Q: What is the target?

A: It is the sulfur carrier subunit of molybdopterin synthase from Bacteroidota, or possibly one domain of it.

Q: Here is the target sequence: MKSFKILTFGITREITGQSPLIFESDAANVSELKSALMQQFPALKDLKSLAISVNQQYAEDFDKLETKDEIALIPPVAGG

And here is the starting nanobody: EVQLVESGGGVVQPGRSLRLSCAASGFTLSRYFIHWVRQAPGKGLEWIGNIMVLGYTNYNPSLKSLVTISRDDSTNTLYLQMNSLRAEDTAIYYCARNRKRSFELAYWGKGTLVTVSS

Predicted starting complex, target first:
């Protein structure tokens, strides 16, 4: 039981309805968080790309997460 | 070593456009959020916007219609395009990067001065 504060932008804000999104999950790493988010917000699966950043740096699937981290759910590149 | 070097500043007339550059070395721009920040004479720091790891951009709402941030990954260079410049845009412009795994902006360029004279 962890409470994550997740910043969302563009289409990820539209899909989740919030920024910041307060998201309760037992996810221990980026991969688990992505899976939990996609379960709650299925439209995220339709995006052509989706990245997680941790403290303003690209995060790999196996990177661990802590509730103190600044997490961002990064949408595909928007044209200009 | 992490370096950021801004360029492209100078004196411009009101209503004109200007593109600033930020050349990065010692790291890959596309793996970090990179920010543009400015400081007008006698004022505090004002955040302009950033570019995120997949190229998504965010802007200070008060400046959103006037600025565009872009990145050229092949040259590891960040750009700030500014349009319809006004005297209030006179400032030193900096690019900045967070410390690894921190949101603290710890690496800054020397800045480039933009003067908009009326």

Where do they meet?

A: The site spans target strand residues S53, A72 and L73 and loop residues including F9, G10, N55 to Y58, E60, E70 and I74 to V77. Numbering runs sequentially along each chain, without an antibody scheme. All structures and binding effects here are computed predictions, not measurements. Each round mutates the template, meaning the best design so far.

Q: Does F to N at position 33 make the binder stick better?

A: No, predicted binding is worse. In CDR1, F33 rests against target S53, Q56 and I74 and makes a backbone hydrogen bond with Q56. The variant cannot be placed reliably, but small, polar asparagine probably covers that patch poorly.

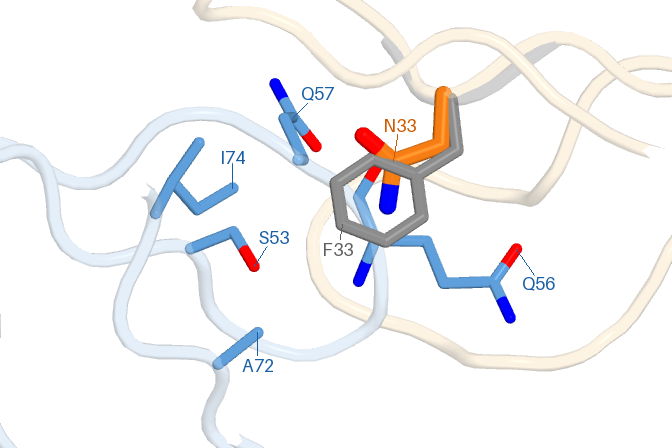
F to N at position 33, overlaid on the template pose, with the old side chain gray, the new orange, and target residues including S53, Q56 and I74 blue. Throughout, dashed lines are the polar contacts of just the one model drawn; only those that persist from model to model count as bonds in the text.

Q: Does Y to W at position 56 favour binding or disfavour it?

A: The prediction disfavours it. Y56 in CDR2 lies against target F9, G10 and P75 and hydrogen-bonds to the G10 backbone. Tryptophan may be too bulky there, though its pose is uncertain.

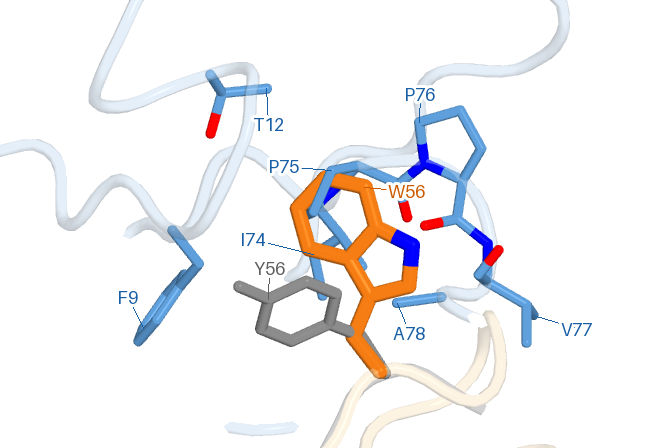
Y to W at position 56, overlaid on the template pose near target F9 and P75.

Q: Is binding lower or higher after Y to L at position 32?

A: Lower, as modelled. The CDR1 tyrosine leans on target Q57. No dependable pose emerges with leucine, which may lack the flat face that suits a glutamine amide.

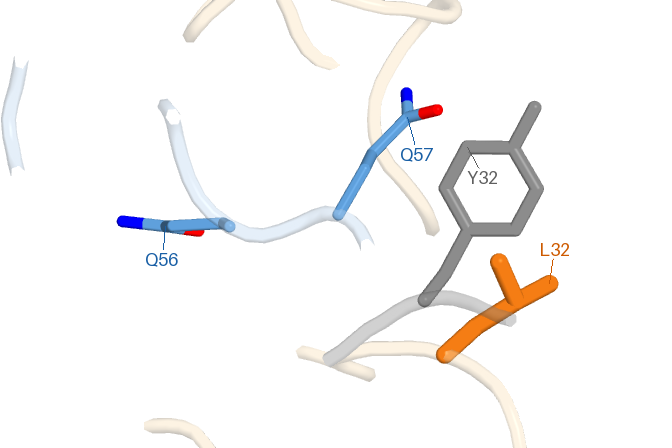
Y to L at position 32, beside target Q56 and Q57.

Q: Does Y to E at position 32 improve binding?

A: No, it is predicted to weaken it. The pose is again unresolved, but a flexible, charged side chain seems a poor substitute for a ring against target Q57.

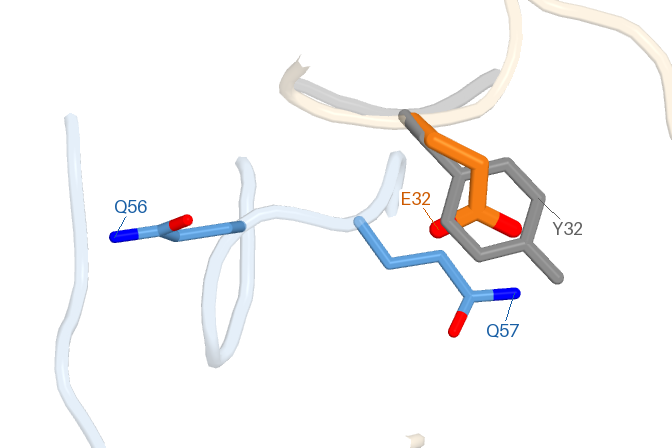
Y to E at position 32, overlaid on the template pose near target Q56 and Q57.

Q: Is L to I at position 105 favourable or unfavourable?

A: Unfavourable in the prediction. L105 in CDR3 only grazes target Q56, and the variant has no trustworthy placement, so the contacts leave this unexplained.

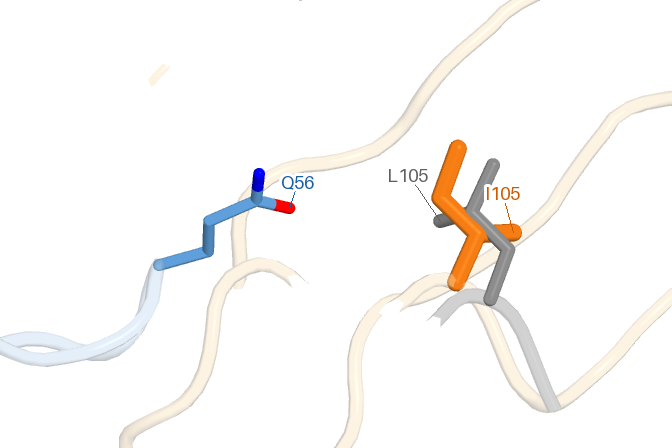
L to I at position 105, overlaid on the template pose near target Q56.

Q: Is binding lower or higher after V to P at position 53?

A: Higher, as computed, and this becomes the template. Both residues contact target Y58 and I74 from CDR2, while binder F33 loses its contact with I74. With no contact gained, proline may help by stiffening the loop.

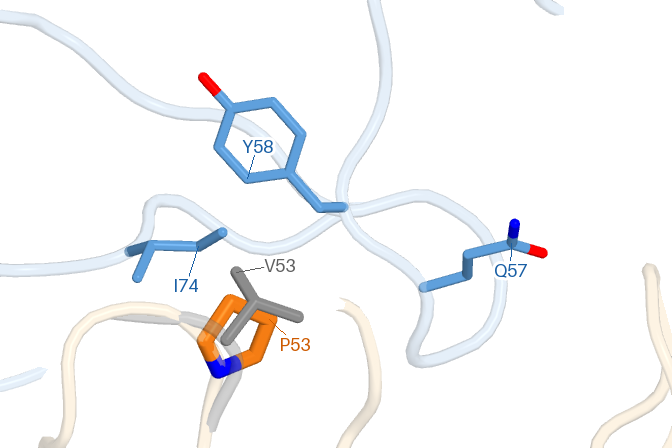
V to P at position 53, beside target Y58 and I74.

Q: Does R to W at position 31 tighten binding?

A: No, modelled binding is worse. Tryptophan keeps this CDR1 position's packing and backbone hydrogen bond with target Y58, but merely touches target E60 where arginine forms a salt bridge. Losing that charge pair is the likely cost.

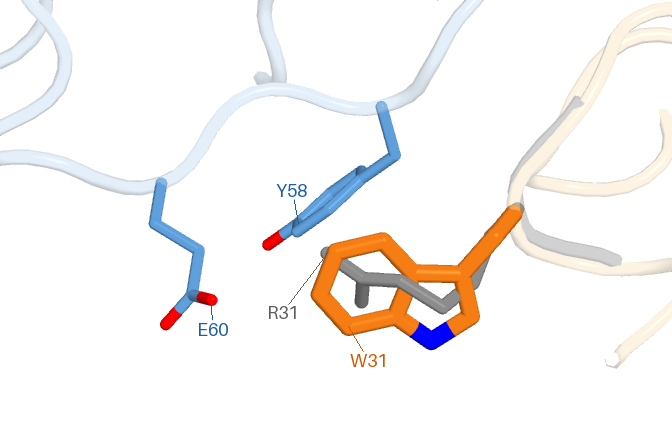
R to W at position 31, beside target Y58 and E60.

Q: Does Y to F at position 32 favour binding or disfavour it?

A: It favours predicted binding and joins the template. The ring stays against target Q57, without the hydroxyl's hydrogen bond. Binder M52 gains contact with target P75, and binder N98 trades its hydrogen bond to target N55 for contact with Q56. None of these shifts clearly explains the gain.

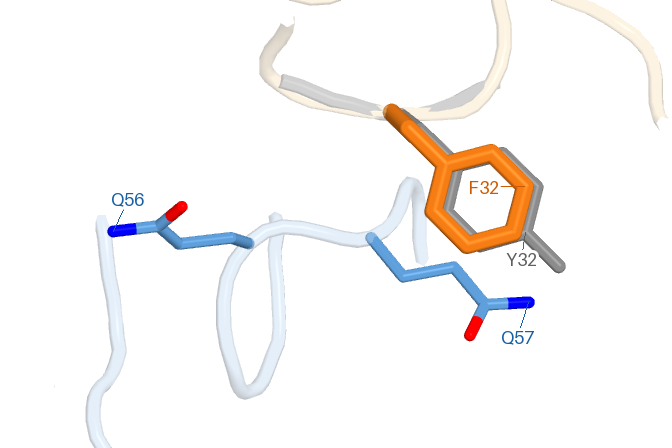
Y to F at position 32, beside target Q56 and Q57.

Q: Is binding lower or higher after F to T at position 103?

A: Higher in the prediction, so the mutation is kept. Threonine in CDR3 retains contact with target E70 and adds Q56. Binder N98 regains its bond to the target N55 backbone, while binder R101 loses a salt bridge with target D69. A compact residue may fit this polar patch better.

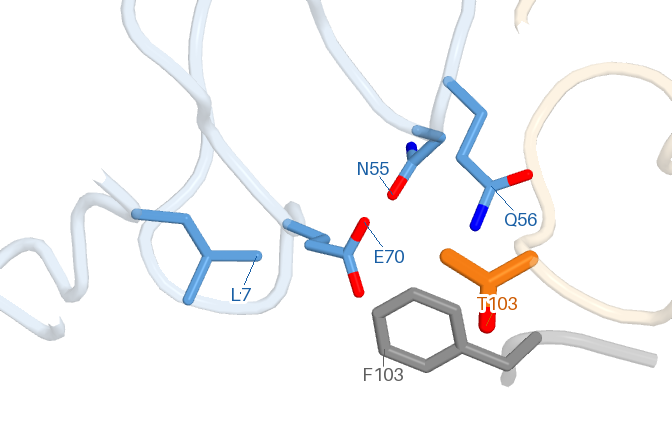
F to T at position 103, beside target N55, Q56 and E70.

Q: Does F to Y at position 32 make this template stick better?

A: No, predicted binding stays roughly where it was, and F32 remains. Tyrosine keeps the packing on target Q57 and restores the hydrogen bond. Phenylalanine's earlier advantage may therefore depend on the surrounding sequence.

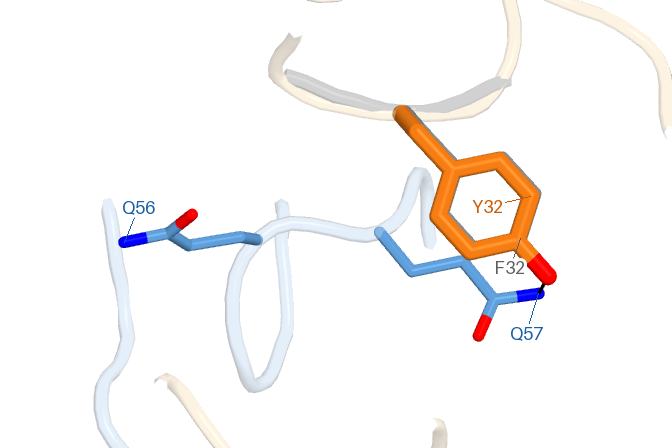
F to Y at position 32, beside target Q56 and Q57.

Q: Does P to A at position 53 help or hinder binding?

A: It hinders it, as modelled. Alanine reaches target Y58 but no longer I74. Binder L54 also shifts from I74 to Y58, and binder Y56 loses packing against target G10. Alanine seems too small to keep CDR2 seated.

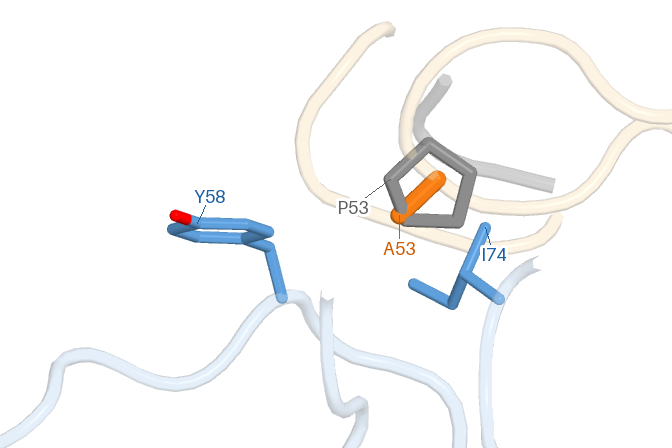
P to A at position 53, beside target Y58 and I74.

Q: Is binding lower or higher after N to D at position 98?

A: Far lower, by prediction. N98 in CDR3 hydrogen-bonds to the target N55 backbone. The variant's pose is uncertain, but aspartate removes a hydrogen-bond donor and adds a charge, and either could be costly.

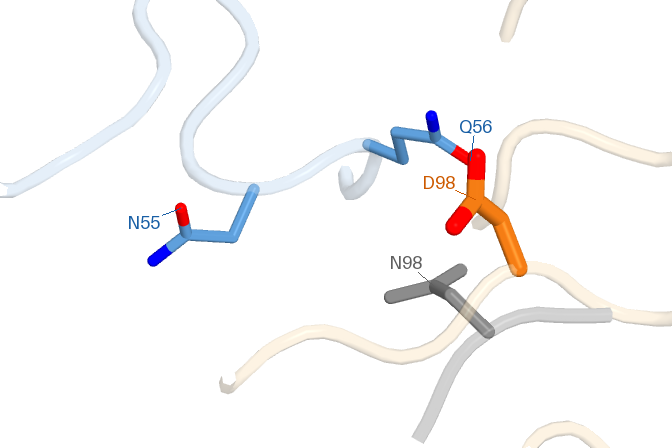
N to D at position 98, overlaid on the template pose near target N55 and Q56.

Q: Does P to F at position 53 strengthen binding?

A: No, computed binding is much worse. Phenylalanine keeps target Y58 and I74 and adds A51, S53 and Q57. Binder F33 regains target I74, while binder L54 leaves it for target P76. Despite the added contacts, the large ring may crowd the loop out of position.

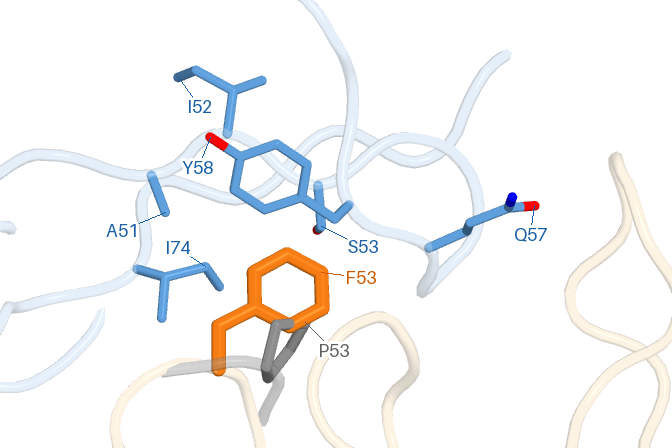
P to F at position 53, among target A51, S53, Q57, Y58 and I74.

Q: Does N to F at position 98 favour binding or disfavour it?

A: The prediction strongly disfavours it. There is no reliable pose to inspect, but this side chain, like aspartate's, cannot donate a hydrogen bond to the target N55 backbone, suggesting a shared cause.

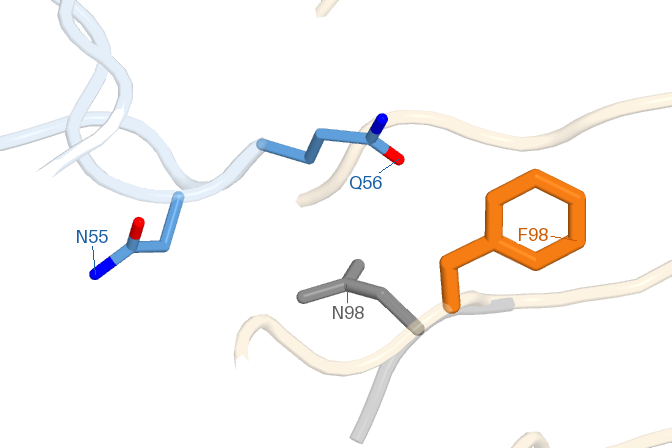
N to F at position 98, overlaid on the template pose near target N55 and Q56.

Q: Is binding lower or higher after T to Q at position 103?

A: Much lower, as modelled. Glutamine keeps target E70 but loses Q56, and binder Y56 loses packing against target G10. Polarity alone seems insufficient, so threonine's short, branched shape probably matters.

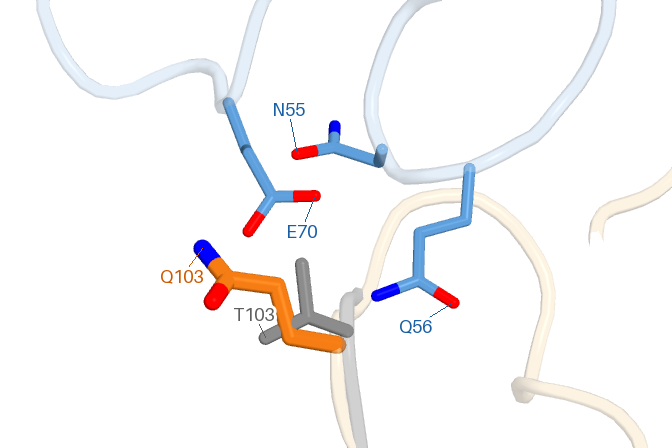
T to Q at position 103, beside target Q56 and E70.

Q: Does R to G at position 101 make the binder stick better?

A: Yes, predicted binding improves, and the template takes the mutation. This CDR3 arginine only brushes target N55 and E66, and glycine only N55. The contacts explain little, though glycine may let the loop turn more easily.

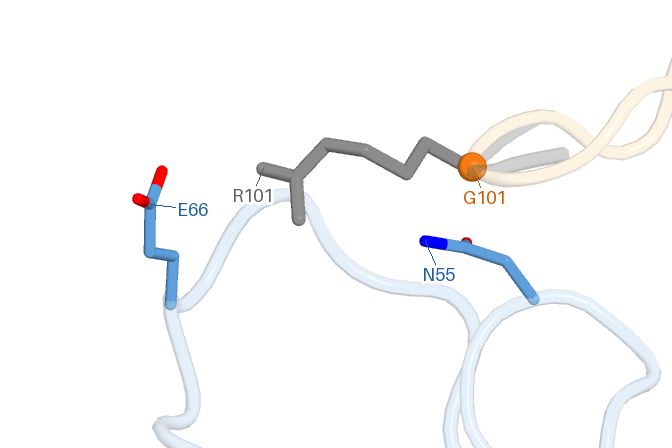
R to G at position 101, near target N55 and E66.

Q: Does Y to F at position 56 favour binding or disfavour it?

A: Neither, it seems from the prediction, so Y56 stays. Phenylalanine keeps target F9, G10 and P75, loses the hydrogen bond to the G10 backbone and adds contact with G79. The ring appears to matter more than its hydroxyl.

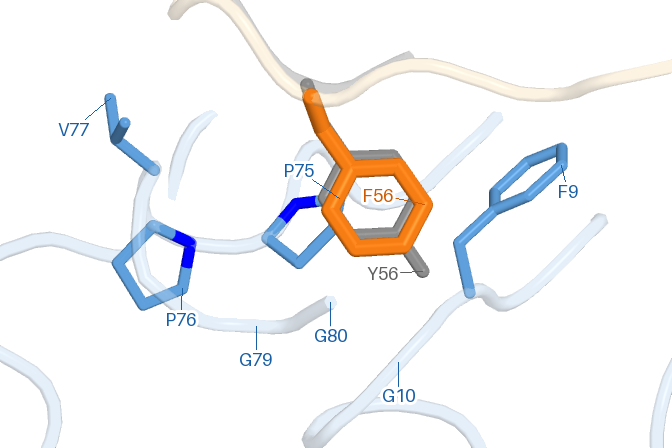
Y to F at position 56, beside target F9, G10, P75 and G79.

Q: Which design is best overall?

A: The one combining Y to F at position 32, V to P at 53, R to G at 101 and F to T at 103. It is predicted to bind far better than the start, with a confidently modelled interface.

Its sequence is: EVQLVESGGGVVQPGRSLRLSCAASGFTLSRFFIHWVRQAPGKGLEWIGNIMPLGYTNYNPSLKSLVTISRDDSTNTLYLQMNSLRAEDTAIYYCARNRKGSTELAYWGKGTLVTVSS

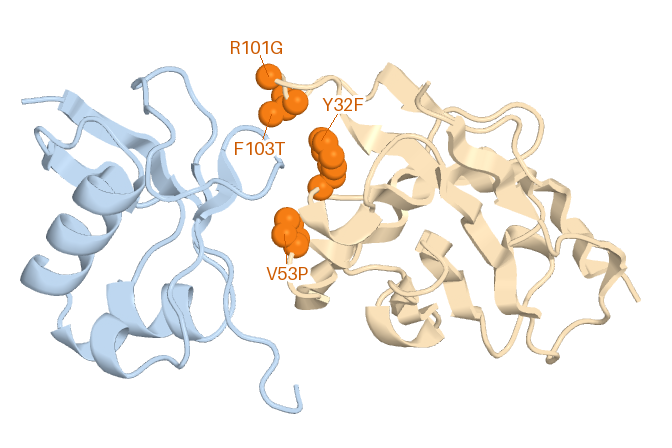
The whole final complex, with the target pale blue, the binder pale orange and side chains that differ from the start as orange spheres.

Q: What does this target want from a binder?

A: In CDR1, the predictions favour backbone pairing with target Q56 and Y58, arginine at 31 facing target E60, an aromatic ring at 32 against target Q57, and phenylalanine at 33 over target S53. In CDR2, they favour compact, rigid proline at 53 against target Y58 and I74, and tyrosine or phenylalanine at 56 by target F9 and P75. In CDR3, they favour asparagine at 98 for the target N55 backbone, glycine at 101, threonine at 103 by target Q56 and E70, and leucine over isoleucine at 105. Binder H35, M52, L54 and N58 also line the interface, but no round varies them.

The largest predicted penalties come from aspartate or phenylalanine at 98, phenylalanine at 53 and glutamine at 103. The predictions also argue against removing the rings at 32 and 33, shrinking 53 to alanine, or placing tryptophan at 31 or 56.